The site on bacterial methionine–tRNA ligase posed a problem of mixed chemistry. Acidic and basic side chains, largely on loops, lay among tryptophans and aliphatic residues, so the antibody Fv had to cover nonpolar surface without stranding charges.

Target sequence: MGKLLWQQAAFWPALGTLGIDVTTQDSPGEITIDDFVKVELKTARVKAVEPHPDADKLLVLTVEVGEEERTICAGIRQWWQPEQLVGKNIIIVANLAPRKLRGVLSQGMLLAVQDGDSVVPLTSMNPVQSGLRVS

Starting Fv: VH: QVQLQQPGAELVKPGTSMKLSCKASGYNFTRSIIHWVKQRPGQGLEWIGMINARNGETKYNENFKSKATLTVDKSSSTAYMQFSSLTSEDSAVYYCVRILVDIFYFSFFLAYWGQGTTLTVSS VL: DIVLTQSPASLAVSLGQRATISCRASESLDLGDYSDLHWYQQKPGQPPKLLIFRATDLQSGIPVRFSGSGSRTDFTLTINPVEADDVATYYCHQNLNNPWTFGSGTKLEIK

Structure prediction before any mutation:
């Protein structure tokens, strides 16, 4: 089983025949602190943004994470232009297994919220260095 | 409770311009994306474009870029599609559509449809 | 443009039997682990109604007798068993790349 969107549908073949209501919010069960620390959340800075060459929904972000750079594909192209994102601080899942998305390797996941129909990336209240662990 | 209200029918003459309306209620219009879809008998469904109600940004199907202009009026929670120089080929049903977003799957869907406006362009 | 070819253009099915509708894309619709292929039902005088999203996922409120399958370029909508309420035209739709496109439709009738 690949490291897909680790939400319900990827591990739920039977639900493929029953369907999942994308508007439903069934809460997962409680987790422990040991479960939470498995997810490595880090601050990052957007260095460059390009449209994905083969997926209209995706932007390809080059991000600085402390001393390293990464490429992250983000499904926010409907709401954001590249120039709005360059230079911004964002929060990423830093230890998500890489995935190839239509020819581009994505090395993490941008955190965002849905506010109405809008998708809005998360950031810190004040500017911070990239590569800081989020808790 | 989410509703997109469109006039049922409009009859216009060729060569005029007009503006089809799509009034939203039951949700926060200023944070929405509205899509427009054309349907002619025998031609099926054609996606026209979309507008982001928050900032007015648009994206068009290239085939419609010279024909239609999408706008919003935040104060009245209304999206508009304005035609340039109507012809008989513009006679169709026009739907406005609000999306449903699933950010975990990089997906969104044309989920909430207005009832459509039947536009007839006739001499 | 991504062309979606539906077949058949129309079909007549007896109540209680299975209906199968095909949609073939001119290029792969896969994005990671899912496909950006969606199915809509349209009854006369009504707007399209979303049935299946991401090729296989059933929209809330849609009966389980509707199911979707396929990936890459070949997709199928299955209605089993067919009921009288299913008389409609069915469209596949892709929103992977601009312009978003629809199949030409398949009209389902009861014989």
């Amino acid at each position: 089983m690949g490291k897909l969107l680790w939400q319900q549908a990827a591990f739920w073949p039977a639900l493929g025949t029953l369907g999942i209501d994308v508007t439903t919010q069934d809460s997962p069960g409680e987790i422990t602190i040991d479960d939470f620390v498995k997810v490595e959340l880090k601050t990052a800075r957007v260095k460059a943004v390009e449209p994905h060459p083969d997926a209209d929904k995706l932007l390809v972000l080059t991000v600085e994470v402390g001393e390293e750079e990464r490429t992250i594909c983000a499904g926010i192209r409907q709401w954001w232009q590249p120039e709005q994102l360059v230079g911004k601080n964002i929060i990423i899942v830093a230890n998500l297994a890489p995935r190839k998305l239509r020819g581009v390797l994505s090395q993490g996941m941008l955190l965002a919220v849905q506010d109405g129909d809008s998708v809005v990336p998360l950031t810190s209240m004040n500017p911070v260095q990239s590569g800081l662990r989020v808790s | 409770q989410v509703q997109l209200q469109q006039p049922g029918a409009e009859l216009v003459k060729p060569g005029t311009s007009m503006k089809l309306s799509c009034k939203a209620s039951g949700y926060n219009f200023t944070r929405s994306i509205i899509h427009w879809v054309k349907q002619r008998p025998g031609q099926g469904l054609e996606w026209i474009g979309m507008i982001n109600a928050r900032n007015g940004e648009t994206k068009y199907n290239e085939n419609f870029k010279s024909k239609a202009t999408l706008t919003v009026d935040k104060s009245s929670s209304t999206a508009y599609m304005q035609f340039s120089s109507l012809t008989s080929e513009d006679s169709a049903v026009y739907y406005c559509v609000r999306i449903l977003v699933d950010i975990f799957y990089f997906s969104f869907f044309l989920a909430y449809w207005g009832q459509g406006t039947t536009l007839t362009v006739s001499s | 443009d991504i062309v979606l070819t539906q077949s058949p253009a129309s079909l007549a099915v007896s109540l209680g039997q299975r209906a199968t509708i095909s949609c073939r894309a001119s290029e792969s619709l896969d994005l990671g682990d899912y496909s950006d292929l969606h199915w809509y039902q349209q009854k006369p005088g009504q707007p399209p109604k979303l049935l299946i999203f991401r090729a296989t996922d059933l929209q809330s409120g849609i009966p389980v007798r509707f199911s979707g399958s396929g990936s890459r370029t070949d997709f199928t909508l299955t209605i089993n068993p067919v009921e009288a309420d299913d008389v409609a035209t069915y469209y596949c739709h892709q929103n992977l790349n601009n312009p978003w496109t629809f199949g030409s439709g398949t009209k389902l009738e009861i014989k």

All structures and binding outcomes here were computed predictions, not measurements. Binder residues are marked HC (heavy chain) or LC (light chain), and unmarked residues are the target's. Numbering is sequential along each chain. Each round was compared with the baseline, the best design so far, which changed only when a variant beat it.

Following LC Asp36 to Trp and LC Asn95 to Tyr, predicted binding was weaker. The old side chains had given Lys57 a salt bridge and a hydrogen bond. In a shifted pose, the tryptophan merely lay against it and the tyrosine hardly reached it, suggesting that this lysine needed polar partners.

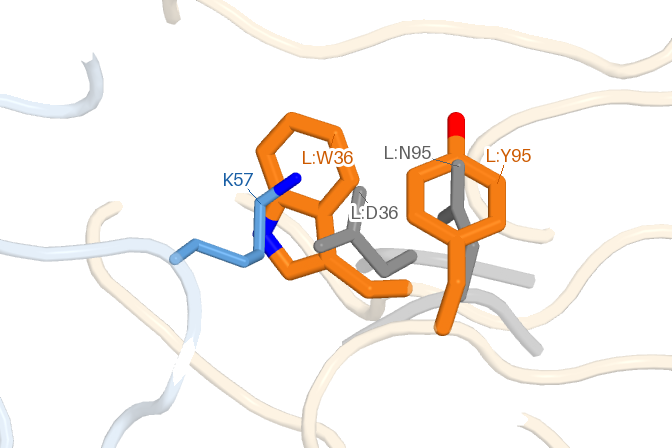
LC Asp36 to Trp and LC Asn95 to Tyr near Lys57, with old side chains gray, new ones orange and target residues blue. Each close-up shows one of several predicted models, with close polar atoms joined by dashes; the discussion ignores those that don't recur across predictions.

With LC Asp33 to Gln and LC Ser60 to Asn introduced, binding was expected to stay about the same. A hydrogen bond replaced the salt bridge to Arg99, while contacts with Leu4 and Asp21 lapsed. Arg99 apparently tolerated a neutral partner.

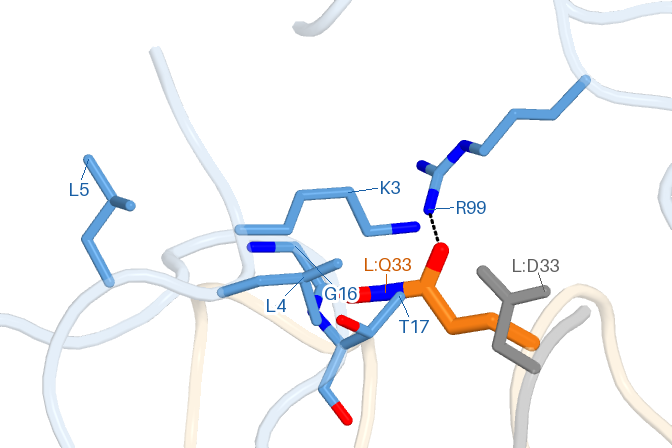
LC Asp33 to Gln with Leu4 and Arg99.

Modeling placed HC Tyr105 to Leu and HC Phe108 to Tyr level with the baseline. HC position 105 had been marginal and now made no stable contact. The pose moved, and the new tyrosine added a hydrogen bond to Gln78 and contact with Trp79, without evident net benefit.

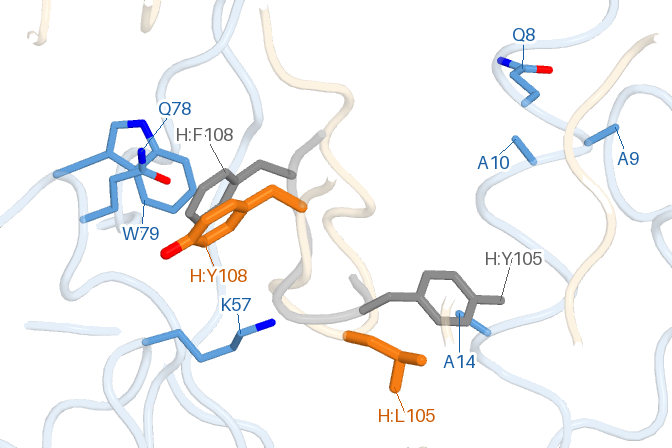
HC Tyr105 to Leu and HC Phe108 to Tyr with Gln8, Lys57, Gln78 and Trp79.

After HC Arg31 to Asn and HC Lys59 to Arg, the Fv was predicted to bind more strongly, and both were carried forward. HC Asn31 rested on Ser118, giving up a salt bridge to Asp115, while HC Arg59 preserved the bridge to Asp56. LC Asn97 gained a hydrogen bond to Asp54, but several contacts with Asp117 disappeared, so the contacts did not readily explain the gain.

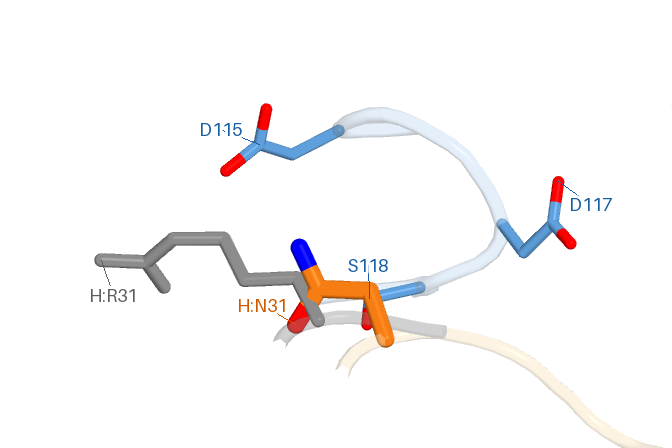
HC Arg31 to Asn with Asp115, Asp117 and Ser118.

Introducing HC Glu57 to Ile, HC Phe106 to Gly, HC Phe108 to Thr and LC Asn97 to Thr improved computed binding, and all joined the baseline. HC Ile57 still touched Gln81, without the hydrogen bond. HC Gly106 largely withdrew from Gly75, and LC Thr97 lost the hydrogen bonds to Asp54 and Asp56. HC Thr108 hydrogen-bonded to Gln78 and met Trp79. Removing two rings from CDR-H3 may have let the Fv reseat, as LC Leu31 now reached Leu58 and Leu101, but no substitution could be credited alone.

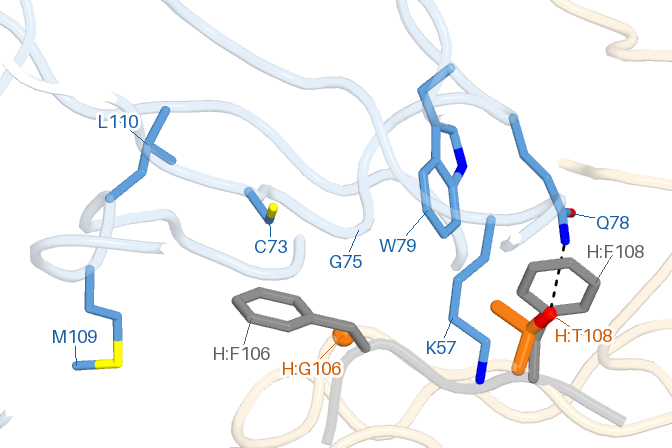
HC Phe106 to Gly and HC Phe108 to Thr with Lys57, Gly75, Gln78 and Trp79.

HC Arg98 to Met with LC Leu58 to Phe fell below the baseline in the predictions. Methionine could not reproduce the arginine's salt bridge to Asp117, and the pose shifted. LC position 58 had only grazed Val22 before losing contact, making the broken charge pair the likelier cause.

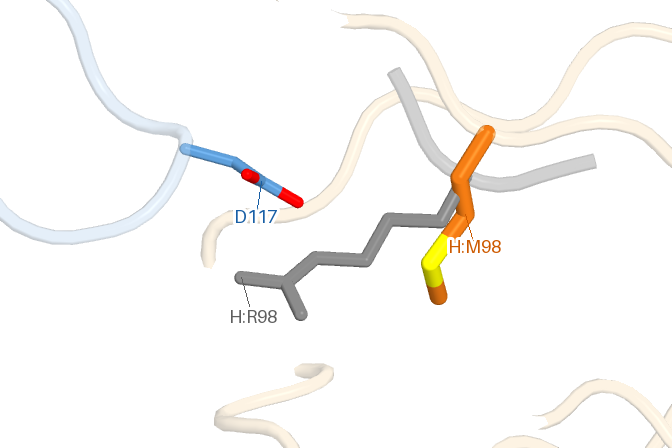
HC Arg98 to Met beside Asp117.

Following HC Gly106 to Tyr, LC Leu29 to Glu, LC Thr56 to Leu and LC Leu96 to Met, predicted binding was about as strong as before. In an altered pose, the tyrosine reached Val119 and hydrogen-bonded to the Ala112 backbone, so a ring could still fit here. LC Met96 retained the contacts with Ala55, Asp56 and Arg102, and the other two positions stayed peripheral.

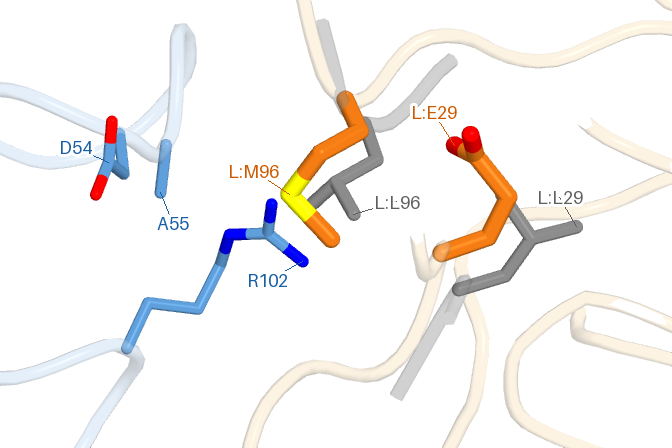
LC Leu29 to Glu and LC Leu96 to Met with Asp54, Ala55 and Arg102.

With HC Leu100 to Pro and LC Asp57 to Lys in place, binding was expected to weaken. Neither old residue had held a stable contact. The lysine gained a salt bridge to Asp21, but the pose moved, loosening HC Arg98 from Asp117 and HC Ile103 from Ala112. Proline's restricted backbone may have distorted CDR-H3.

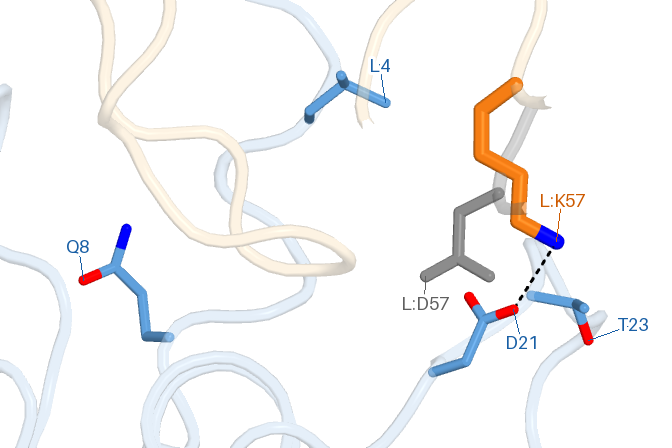
LC Asp57 to Lys with Asp21 and Thr23.

The calculations put HC Arg54 to Lys and LC Leu31 to Phe on a par with the baseline. HC position 54 remained barely in reach of Ser118. Despite a pose shift, the phenylalanine covered Ala55, Leu58, Leu101 and Arg102 as leucine had, adding Lys57. Either hydrophobic side chain seemed adequate.

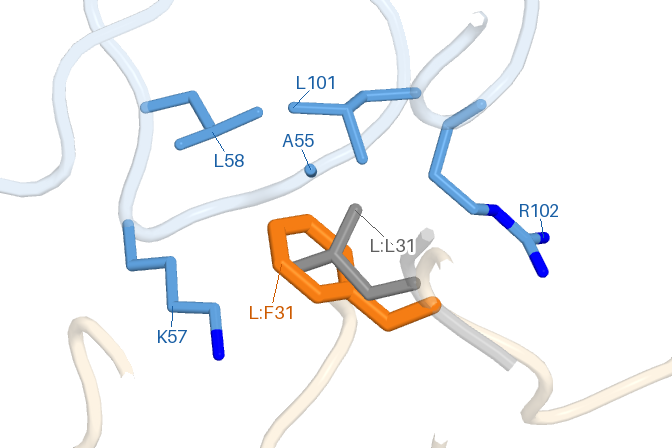
LC Leu31 to Phe among Ala55, Lys57, Leu58, Leu101 and Arg102.

Following HC Asn31 to Tyr and HC Ser32 to Arg, the modeled Fv bound more weakly. The asparagine's hydrogen bonds to the Asp115 and Ser118 backbones vanished, and both new residues only brushed Asp117. The larger pair probably pushed CDR-H1 off this turn.

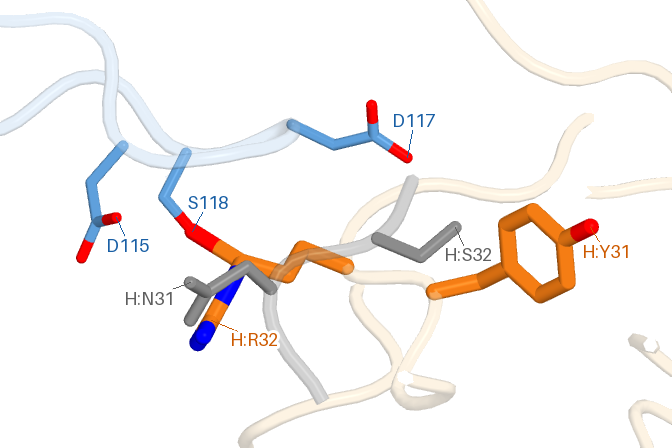
HC Asn31 to Tyr and HC Ser32 to Arg with Asp115, Asp117 and Ser118, the old binder overlaid on the new pose.

When HC Ser32 to Tyr and LC Trp100 to Leu were introduced, predicted binding fell sharply. No reliable pose emerged, so new contacts could not be read. Crowding near Asp117 and loss of the tryptophan's hydrogen bond to Asp56 were both plausible causes.

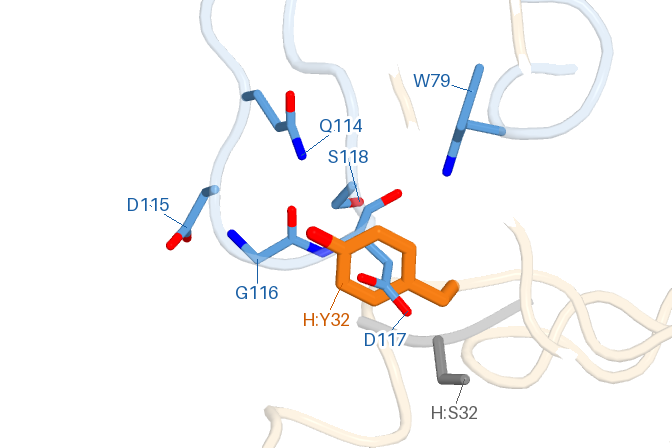
HC Ser32 to Tyr near Trp79 and Asp117, the variant overlaid on the earlier pose.

Modeling rated HC Asn55 to Leu and LC Arg54 to Leu about equal to the baseline. HC Leu55 only skimmed Trp79, as the asparagine had, and Gln84. LC position 54, previously unengaged, made a backbone hydrogen bond to Lys3 in a shifted pose. Neither leucine appeared to find much nonpolar surface.

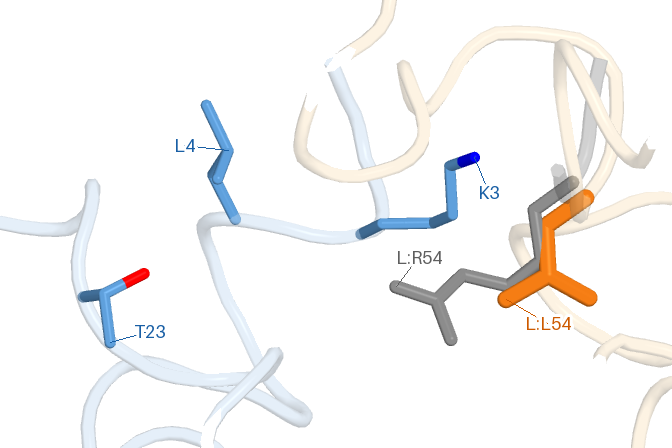
LC Arg54 to Leu with Lys3, Leu4 and Thr23.

After HC Ile57 to Asn and HC Arg59 to Ile, computed binding was essentially unchanged. Contact with Gln81 persisted. Removing the arginine cost the salt bridge to Asp56 but also removed a positive charge near Arg77, and these effects may have canceled.

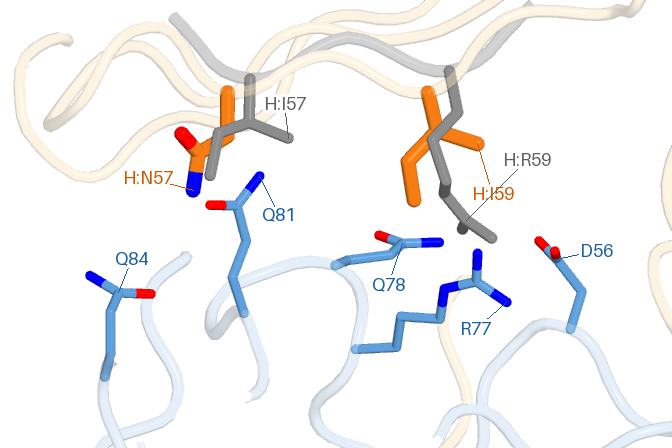
HC Ile57 to Asn and HC Arg59 to Ile with Asp56, Arg77 and Gln81.

With HC Ile33 to Val and HC Asn55 to Phe, binding was predicted to improve, and this became the baseline. The shorter valine released Gln78 but stayed on Trp79. The phenylalanine settled against Trp80, which HC Ile57 now reached too. Covering this indole plausibly helped, given that HC Leu55 had not engaged it, although the valine's share was unknown.

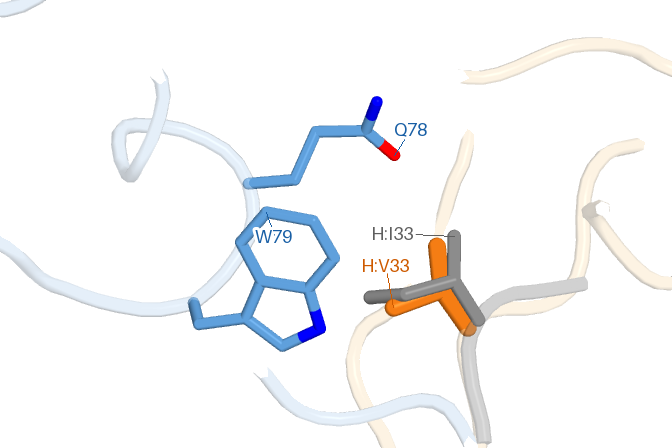
HC Ile33 to Val with Gln78 and Trp79.

The predictions placed HC Asn52 to Gln and HC Ile103 to Phe level with the baseline. As the pose shifted, the glutamine moved a hydrogen bond from the Gln78 backbone to that of Trp79 and lay against that residue. The phenylalanine lost most of isoleucine's packing on Ala112, Val113, Gln114 and Val119, with no obvious reason for the absent penalty.

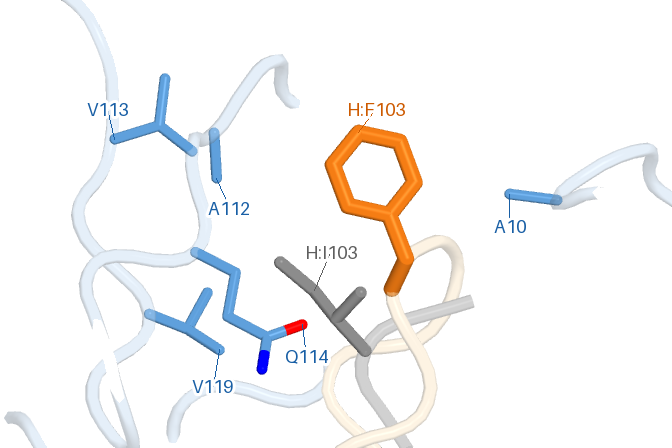
HC Ile103 to Phe with Ala112, Val113, Gln114 and Val119.

Following HC Asn52 to Arg, HC Phe55 to Leu, LC Asp30 to Phe and LC Asn95 to Trp, predicted binding was far weaker. The pose changed, and both HC Leu55 and HC Ile57 left Trp80. LC Trp95 lay against Lys57 and Gln78 without the former hydrogen bonds to Lys57. HC Arg52 bonded to the Trp79 backbone much as glutamine had, and LC Phe30 kept the backbone bond to Arg102. Suspicion therefore fell mainly on the losses at Trp80 and Lys57.

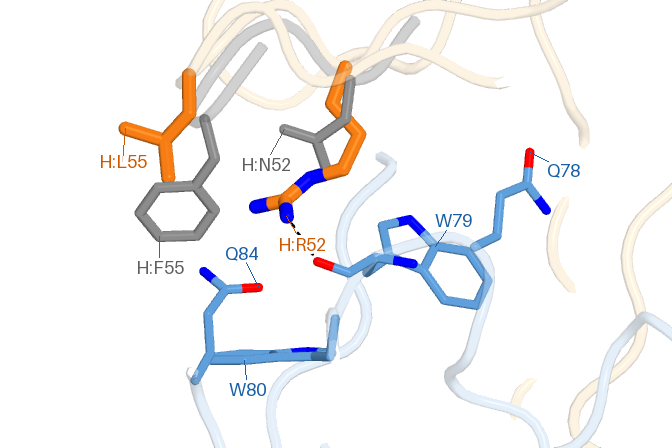
HC Asn52 to Arg and HC Phe55 to Leu with Gln78, Trp79, Trp80 and Gln84.

Introducing LC Gly32 to Asp and LC Asp33 to Glu left expected binding about the same. LC Asp32 touched Leu101 and took over the salt bridge to Arg99, which LC Glu33 scarcely reached. The charge pair had apparently just moved along the loop.

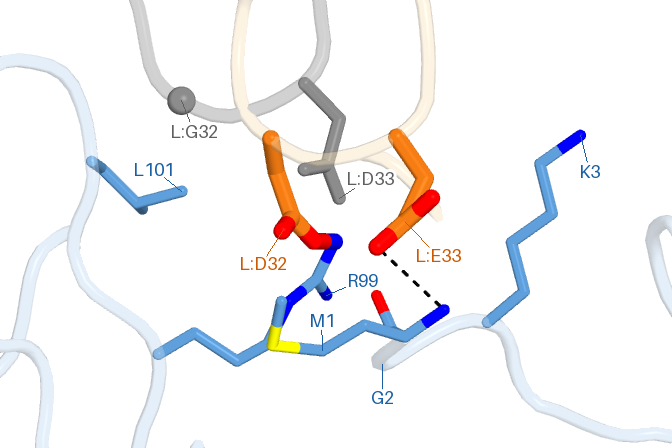
LC Gly32 to Asp and LC Asp33 to Glu with Arg99 and Leu101.

The best design was the baseline established with HC Val33 and HC Phe55. It also carried HC Asn31, HC Ile57, HC Arg59, HC Gly106, HC Thr108 and LC Thr97, and was predicted to bind far better than the starting Fv, with a confidently modeled interface.

Final Fv: VH: QVQLQQPGAELVKPGTSMKLSCKASGYNFTNSVIHWVKQRPGQGLEWIGMINARFGITRYNENFKSKATLTVDKSSSTAYMQFSSLTSEDSAVYYCVRILVDIFYGSTFLAYWGQGTTLTVSS VL: DIVLTQSPASLAVSLGQRATISCRASESLDLGDYSDLHWYQQKPGQPPKLLIFRATDLQSGIPVRFSGSGSRTDFTLTINPVEADDVATYYCHQNLTNPWTFGSGTKLEIK

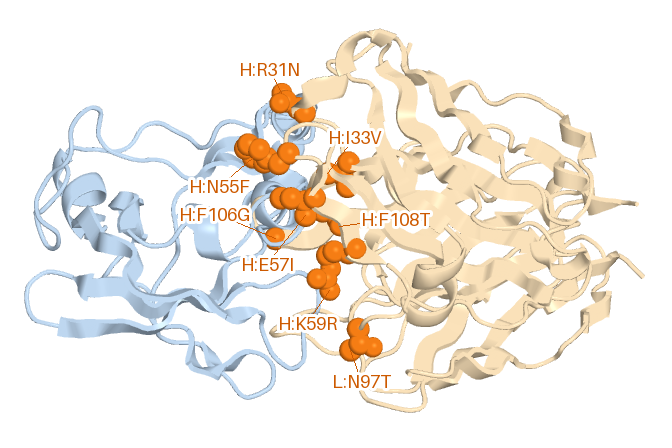
The whole final complex, with the target pale blue, the binder pale orange and side chains differing from the start as orange spheres.

Overall, the predictions favored nonpolar cover for Trp79 and Trp80, supplied by HC Val33, HC Phe55 and HC Ile57, with small, polar HC Thr108 beside Gln78. They favored arginine at HC position 98 for Asp117, aspartate and asparagine at LC positions 36 and 95 for Lys57, and a hydrophobic LC residue 31 against Leu58 and Leu101. LC Trp100 at Asp56 also looked worth keeping, whereas the salt bridges from HC Arg59 and LC Asp33 seemed dispensable. Because substitutions came in groups, these assignments remained inferences. The predictions argued against bulk at HC position 32, aromatic replacements for the polar partners of Lys57, and possibly proline at HC position 100.